The target is enterobactin synthase component D from Xanthomonas, possibly a single domain of it: MGLDVEHWINADQAGQICRLIASQAELELLVALPPERALTLLFSAKEALFKALYPSTRRFMEFSAARLVDANDKELSLQLSEHWSPDWMRGTVVPVRFLLQEAYVSAAALARRTPVAL

The starting design is an 82-residue minibinder: MTKEEAKEYAKGYGWDVDENDLVVPYENGSFFVIGEKGSAGINPDDYTPDDVKEMIKEAKKIDKPAAKPVIDMAELMLEELQ

Predicted structure:
Amino acid sequence: MGLDVEHWINADQAGQICRLIASQAELELLVALPPERALTLLFSAKEALFKALYPSTRRFMEFSAARLVDANDKELSLQLSEHWSPDWMRGTVVPVRFLLQEAYVSAAALARRTPVAL
Amino acid sequence: MTKEEAKEYAKGYGWDVDENDLVVPYENGSFFVIGEKGSAGINPDDYTPDDVKEMIKEAKKIDKPAAKPVIDMAELMLEELQ
Repeated sequence: MGLDVEHWINADQAGQICRLIASQAELELLVALPPERALTLLFSAKEALFKALYPSTRRFMEFSAARLVDANDKELSLQLSEHWSPDWMRGTVVPVRFLLQEAYVSAAALARRTPVAL
Repeated sequence: MTKEEAKEYAKGYGWDVDENDLVVPYENGSFFVIGEKGSAGINPDDYTPDDVKEMIKEAKKIDKPAAKPVIDMAELMLEELQ
């Protein structure tokens, strides 16, 4: 399990880092949120995913190594844009649970191995 | 693992670990770190509901604002595991 917690960023901070973290297509899935909050949420969700998979990958991944493909009011679906490890291949979709709080967003990735072995 | 081993593993995973941060190691090789932002890690292959309960118990001892959202999320994930 990977957990991440982030303070909400302001619009200036969002403008400085937006292209590093997210594509326009990803942000379009989050139009129910103000842009700076959408970006904070997506950043936190990708961080939670990276932490959950880091024991398997043992390397840092750029934010473009995962992309948002679906969202609802409690979960983001992040798809791996490349092979992260033999256990975490390109195209795998990992759910990331989130909570929107007054001062924080929090995200949790519950990444379990596919039950394909014995 | 020991607290010192968990700090070295957290640094190896790219987590900034301050000397004032709380580090909670588990025997299964997973670990938990709380700093100013609040951050945690559990090995997804080996964690149990009891590991999450222990993480929550240790996090509740921390008098830092970032501990609360970590606890709230961990409690939610615990409910989903059970």

The site spans target strands carrying Met1, Leu3, Val5, Arg97 and Tyr104, and a helical surface carrying Phe50, Lys51 and Tyr54. All structures and binding changes here are computed, with no measurement to confirm them. Each variant makes replacements in the template, the best binder so far.

## Met73→Tyr

Binder Met73, in helix 3, lies against target Leu3, Arg97 to Leu99, and Ser106 to Ala108. Does Met73→Tyr make a better predicted binder?

No, it is predicted to be poorer. The variant cannot be placed reliably on the target, perhaps because a rigid ring fits badly where flexible methionine sat.

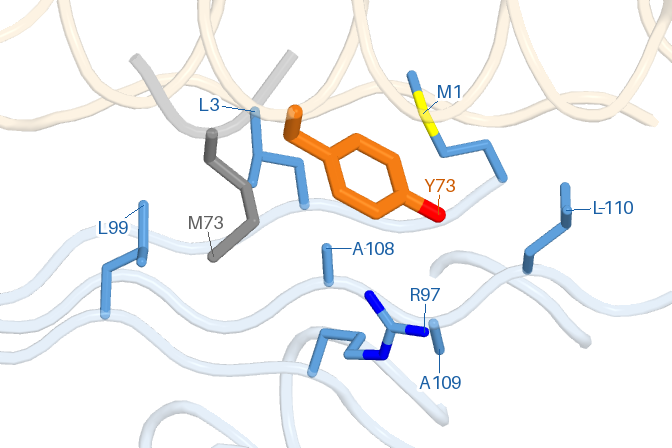
Met73→Tyr, with the old side chain gray, the new one orange, and target residues including Leu3, Arg97 and Leu99 blue. Each close-up shows one of several predicted models, with close polar atoms joined by dashes; only those that persist from model to model count as bonds in the text.

## Asn43→Leu

Binder Asn43, in strand 3, only grazes target Met1. Does Asn43→Leu hurt predicted binding?

No, it is predicted to help, and this becomes the template. Leu43 rests against Met1 and forms a backbone hydrogen bond with it. A nonpolar neighbour for methionine probably steadies the strand pairing.

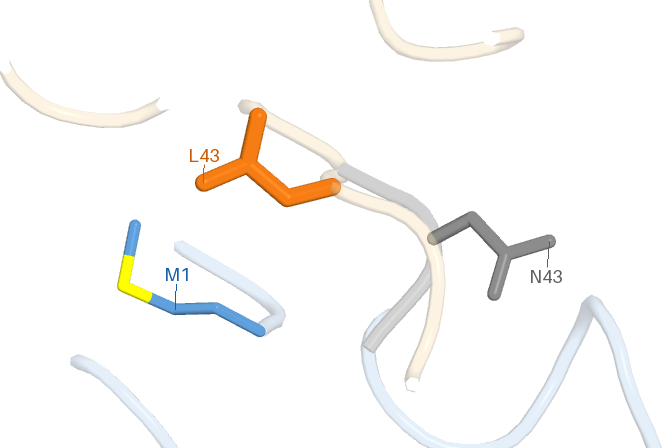
Asn43→Leu beside target Met1.

## Leu81→Glu

Binder Leu81, in helix 3, scarcely reaches target Arg112. With Leu81→Glu, is computed binding up, down or flat?

It is predicted to be flat, so the template stays. Glu81 forms a salt bridge with Arg112, which may be too exposed to water to add much.

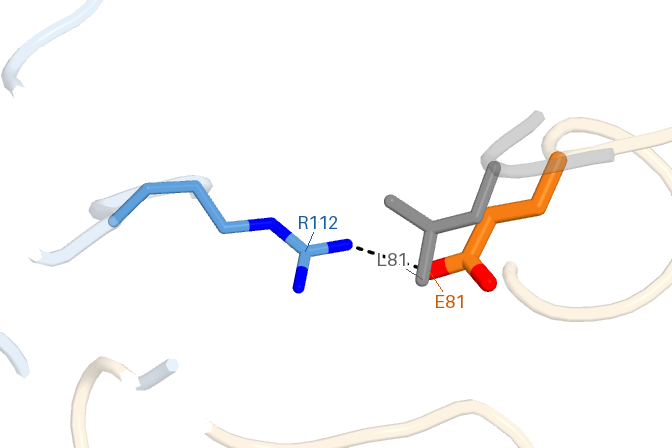
Leu81→Glu beside target Arg112.

## Gly41→Pro

Binder Gly41, in strand 3, shares a backbone hydrogen bond with target Leu3. If Gly41→Pro is introduced, is binding predicted to drop?

Yes, a drop is predicted. Proline keeps that bond and touches Leu3, but binder Ser39 loses its pairing with target Val5. Proline's constrained backbone probably distorts the strand.

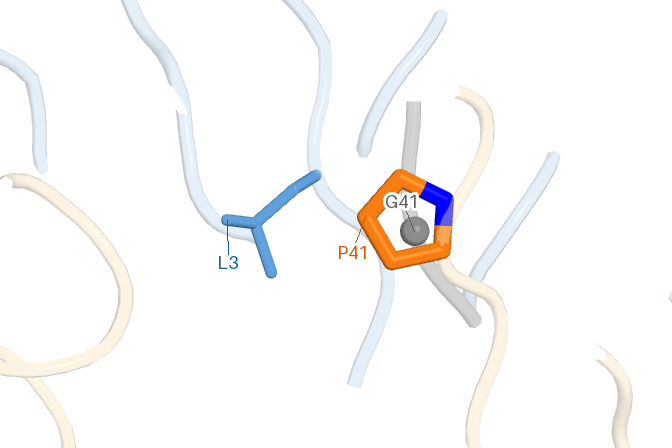
Gly41→Pro beside target Leu3.

## Gly12→Phe + Ala40→Ile + Asp72→Ser

Binder Gly12 (helix 1) brushes target Tyr54, Ala40 (strand 3) touches target Lys51, and Asp72 (helix 3) hydrogen-bonds to target Gln101. Which is modelled as binding more strongly, variant or template?

The prediction favors the template. The variant has no dependable bound arrangement. Crowding or a lost hydrogen bond could be responsible, but no single replacement can be blamed.

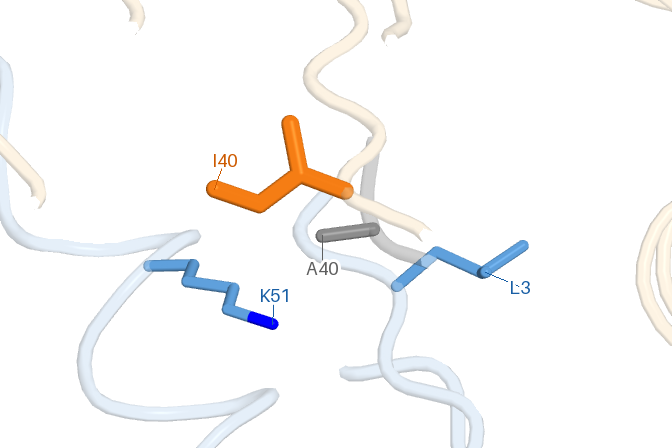
Ala40→Ile beside target Leu3 and Lys51.

## Tyr9→Ile + Gly38→Arg + Met77→Leu

Binder Tyr9 (helix 1) contacts target Tyr54 and Arg58, Gly38 (strand 3) grazes target Val5, and Met77 (helix 3) meets target Met1, Arg97, Ala108 and Leu110. What would you expect from replacing all three?

Expect stronger binding, making this the template. Ile9 keeps Tyr54 but loses Arg58, and Leu77 keeps all but Ala108. Arg38 forms a salt bridge with target Glu6, which may help despite the like charge of target Lys51 nearby, though the replacements cannot be separated.

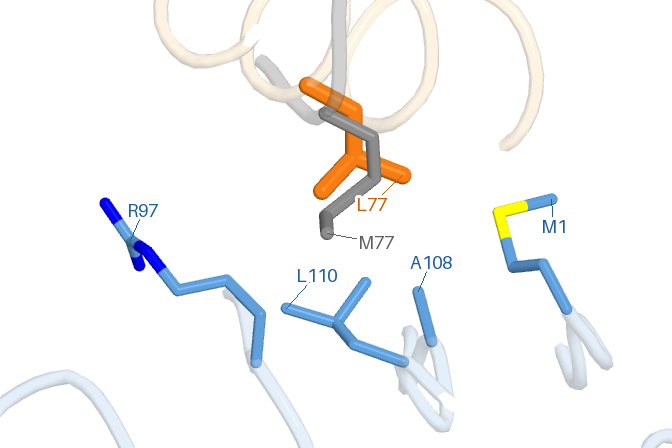
Met77→Leu among target Met1, Arg97, Ala108 and Leu110.

## Ser39→Ala + Val70→Phe

Binder Ser39 (strand 3) pairs with target Val5, and Val70 (helix 3) touches target Leu3. Is this variant a better predicted binder than the template?

Yes, it is predicted to be better, and both replacements are kept. Ala39 preserves the pairing, while Phe70 covers both Leu3 and Val5. Together they plausibly bury this nonpolar patch more fully.

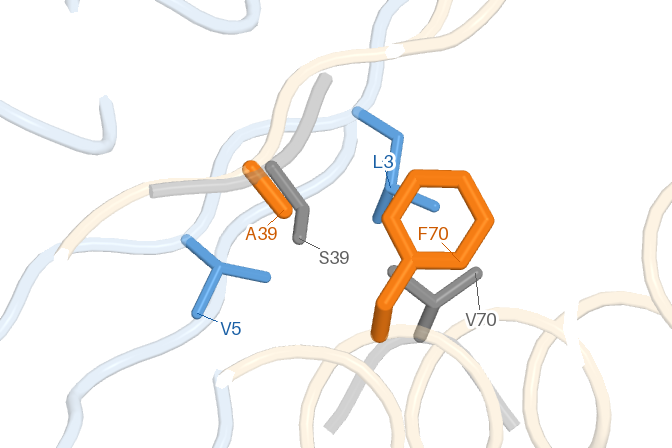
Ser39→Ala + Val70→Phe beside target Leu3 and Val5.

## Lys37→Thr + Tyr47→Phe + Val52→Phe

In binder loops, Lys37 pairs with target His7, and Tyr47 contacts target Met1 and Arg112. Binder Val52 (helix 2) skims Met1. Do these replacements hurt predicted binding?

No, it is computed as essentially unchanged, and none is kept. Thr37 retains only the backbone bond, Phe47 has no lasting contact, and Phe52 reaches Met1. Gains and losses may cancel.

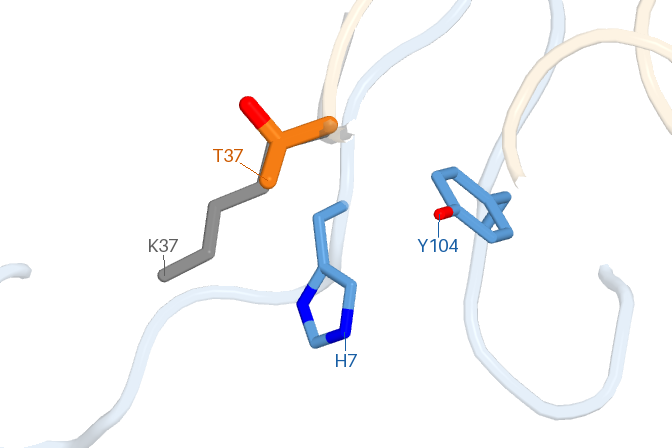
Lys37→Thr beside target His7 and Tyr104.

## Leu77→Ile

In the current template, binder Leu77 touches target Met1, Ala108 and Leu110. Does Leu77→Ile send modelled binding up or down, or leave it flat?

The prediction is flat, so leucine stays. Ile77 keeps those partners and adds target Arg97, suggesting that either nonpolar shape fits.

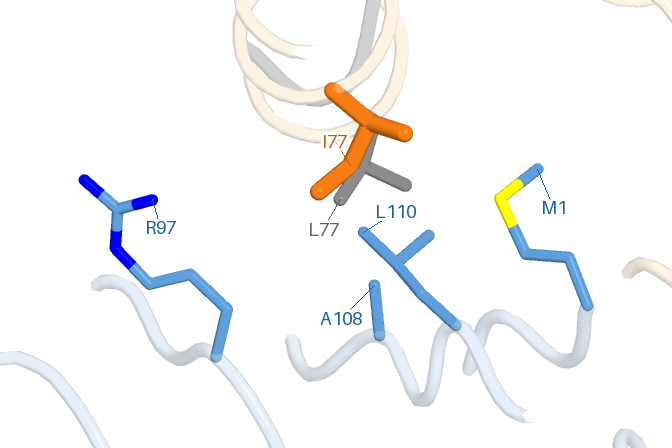
Leu77→Ile among target Met1, Arg97, Ala108 and Leu110.

## Leu43→Arg

Binder Leu43 lies against target Met1 and bonds to its backbone. With Leu43→Arg, is binding predicted to drop?

Yes, it is predicted to fall. Arg43 makes the same contacts, so they do not explain the result. A charged group may simply suit methionine less well.

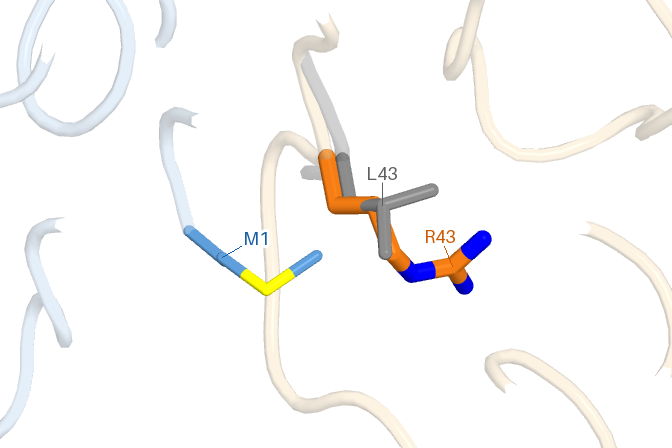
Leu43→Arg beside target Met1.

## Tyr13→Arg

Binder Tyr13, in helix 1, sits among target Phe50, Lys51, Tyr54 and Phe60, hydrogen-bonding to the Phe50 backbone. Which has stronger predicted binding, Tyr13→Arg or the template?

Neither; they are modelled as equivalent, and the template stays. Arg13 forms a salt bridge with target Glu47, touches target Phe50 and Phe63, and bonds to the backbone of target Met61. These polar gains may offset lost aromatic packing.

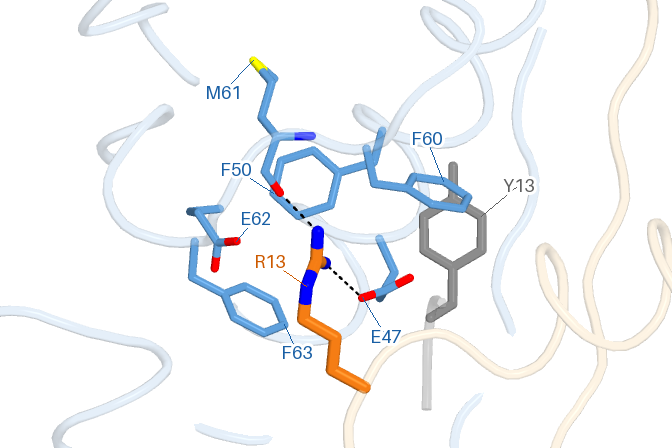
Tyr13→Arg near target Glu47, Phe50, Met61 and Phe63, with the old binder overlaid on the new pose.

## Asp45→Leu

Binder Asp45, in a loop, hydrogen-bonds through its backbone to target Arg112. What would you expect from Asp45→Leu?

Expect roughly unchanged binding, so aspartate stays. Leu45 meets target Ala111 and Arg113, pairing with the latter's backbone. Binder helix 3 loses some contact, perhaps cancelling the benefit.

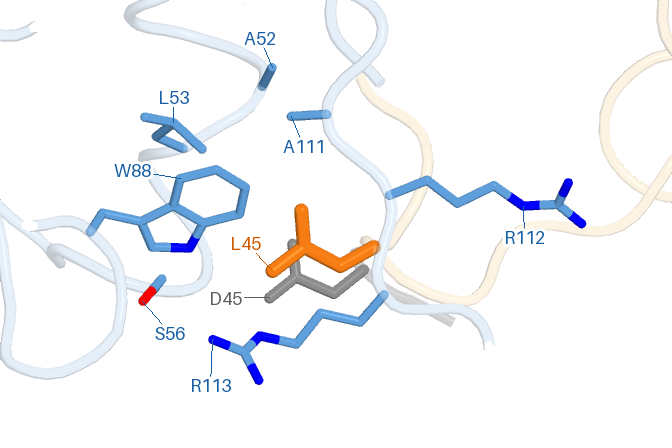
Asp45→Leu near target Ala111, Arg112 and Arg113.

## Ala39→Val + Phe70→Leu

Binder Ala39 pairs with target Val5, and binder Phe70 covers target Leu3 and Val5. Does this variant make a better predicted binder?

No, it is predicted to be far poorer. Val39 keeps its contacts, but Leu70 hardly reaches either partner, and binder Lys37 loses its backbone bond to target His7. The missing ring, added bulk at position 39, or both may be responsible.

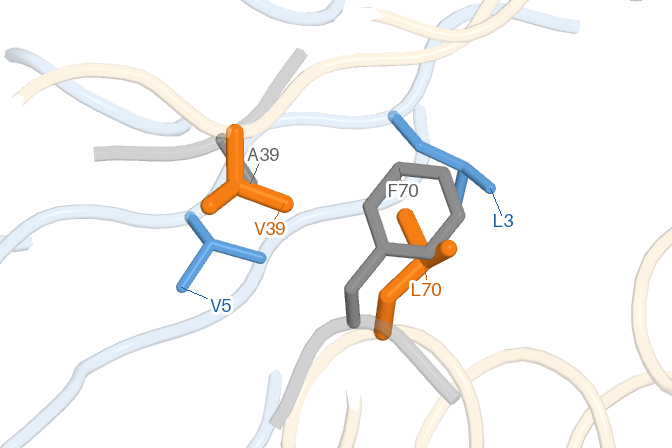
Ala39→Val + Phe70→Leu beside target Leu3 and Val5.

## Tyr13→Phe

Binder Tyr13 touches target Phe50, Lys51, Tyr54 and Phe60 and bonds to the Phe50 backbone. Does removing its hydroxyl with Tyr13→Phe hurt predicted binding?

No, it is predicted to help greatly, and this becomes the template. Phe13 keeps the same neighbours without the hydrogen bond. Burying a polar group in this aromatic pocket may cost more than its bonds repay, which would also fit arginine merely matching tyrosine.

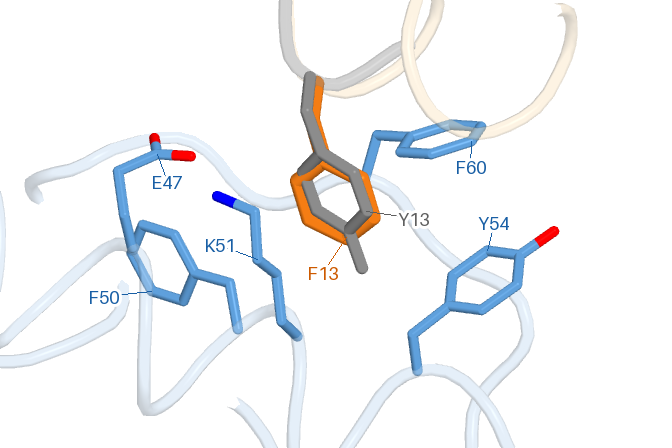
Tyr13→Phe among target Phe50, Lys51, Tyr54 and Phe60.

## Ala66→Arg

Binder Ala66, in helix 3, rests on target Tyr104. With Ala66→Arg, is computed binding up, down or flat?

It is predicted to go down. Arg66 additionally reaches target Val5, but binder Glu36 and Lys37 lose their hydrogen bonds to target Tyr104 and His7. The long side chain probably displaces that loop.

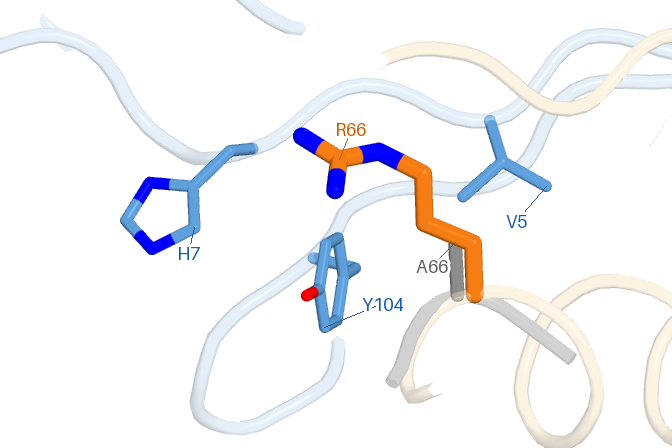
Ala66→Arg near target Val5, His7 and Tyr104.

## Ala39→Leu

Binder Ala39 sits against target Val5, backbone bonded to backbone. If Ala39→Leu is introduced, is binding predicted to drop?

Yes, it is predicted to drop sharply. Leu39 loses the bond and only brushes target Leu3 and Val5. Leucine seems too large to let the strands meet.

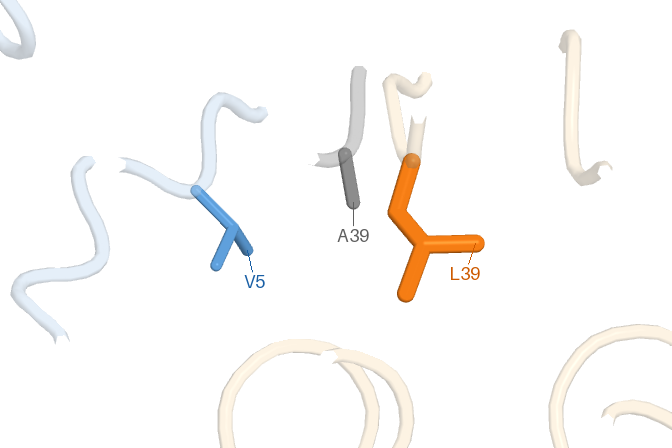
Ala39→Leu beside target Val5.

## Val52→Met

Binder Val52, in helix 2, makes only glancing contact with target Met1. Which is predicted to bind more strongly, Val52→Met or the template?

They are computed to be on par, so valine stays. Met52 reaches Met1, while binder Met55 and Leu77 lose touch with target Leu3, possibly an even trade.

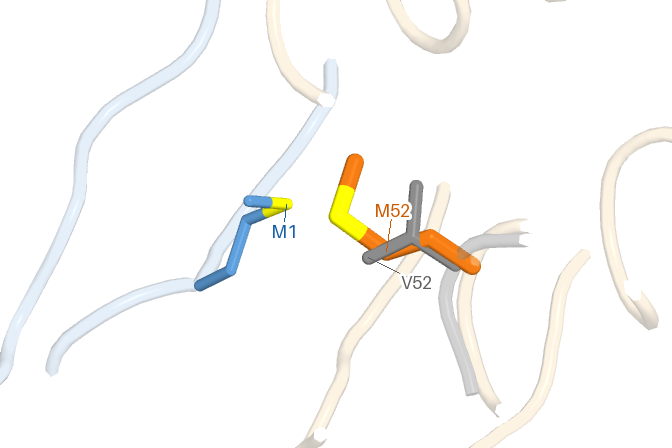
Val52→Met beside target Met1.

## What the target wants

The best design, predicted to bind far better than the start, carries Tyr9→Ile + Tyr13→Phe + Gly38→Arg + Ser39→Ala + Asn43→Leu + Val70→Phe + Met77→Leu.

Its sequence is: MTKEEAKEIAKGFGWDVDENDLVVPYENGSFFVIGEKRAAGILPDDYTPDDVKEMIKEAKKIDKPAAKPFIDMAELLLEELQ

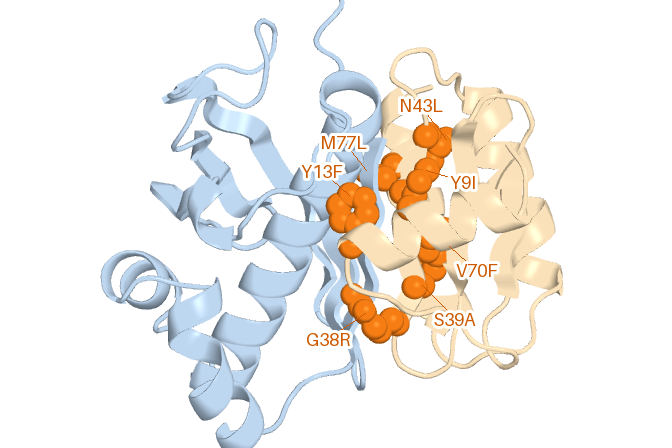
The whole complex, with the target pale blue, the binder pale orange, and side chains that differ from the start as orange spheres.

The predictions favor a binder whose backbone at positions 37, 39, 41 and 43 pairs with target His7, Val5, Leu3 and Met1. That stretch does best with a small residue at 39, glycine rather than proline at 41, and nonpolar leucine at 43. Binder Arg38 offers a charge partner for target Glu6, though its effect is not isolated.

Around that strand, the predictions favor nonpolar packing: binder Phe13 in the target's aromatic pocket, Phe70 (tested only alongside changes at 39) over target Leu3 and Val5, flexible methionine at 73, and leucine or isoleucine at 77. They argue against bulk at binder position 39, arginine at 43 or 66, and tyrosine at 73, and show little reward for extra contacts at 45, 52 or 81.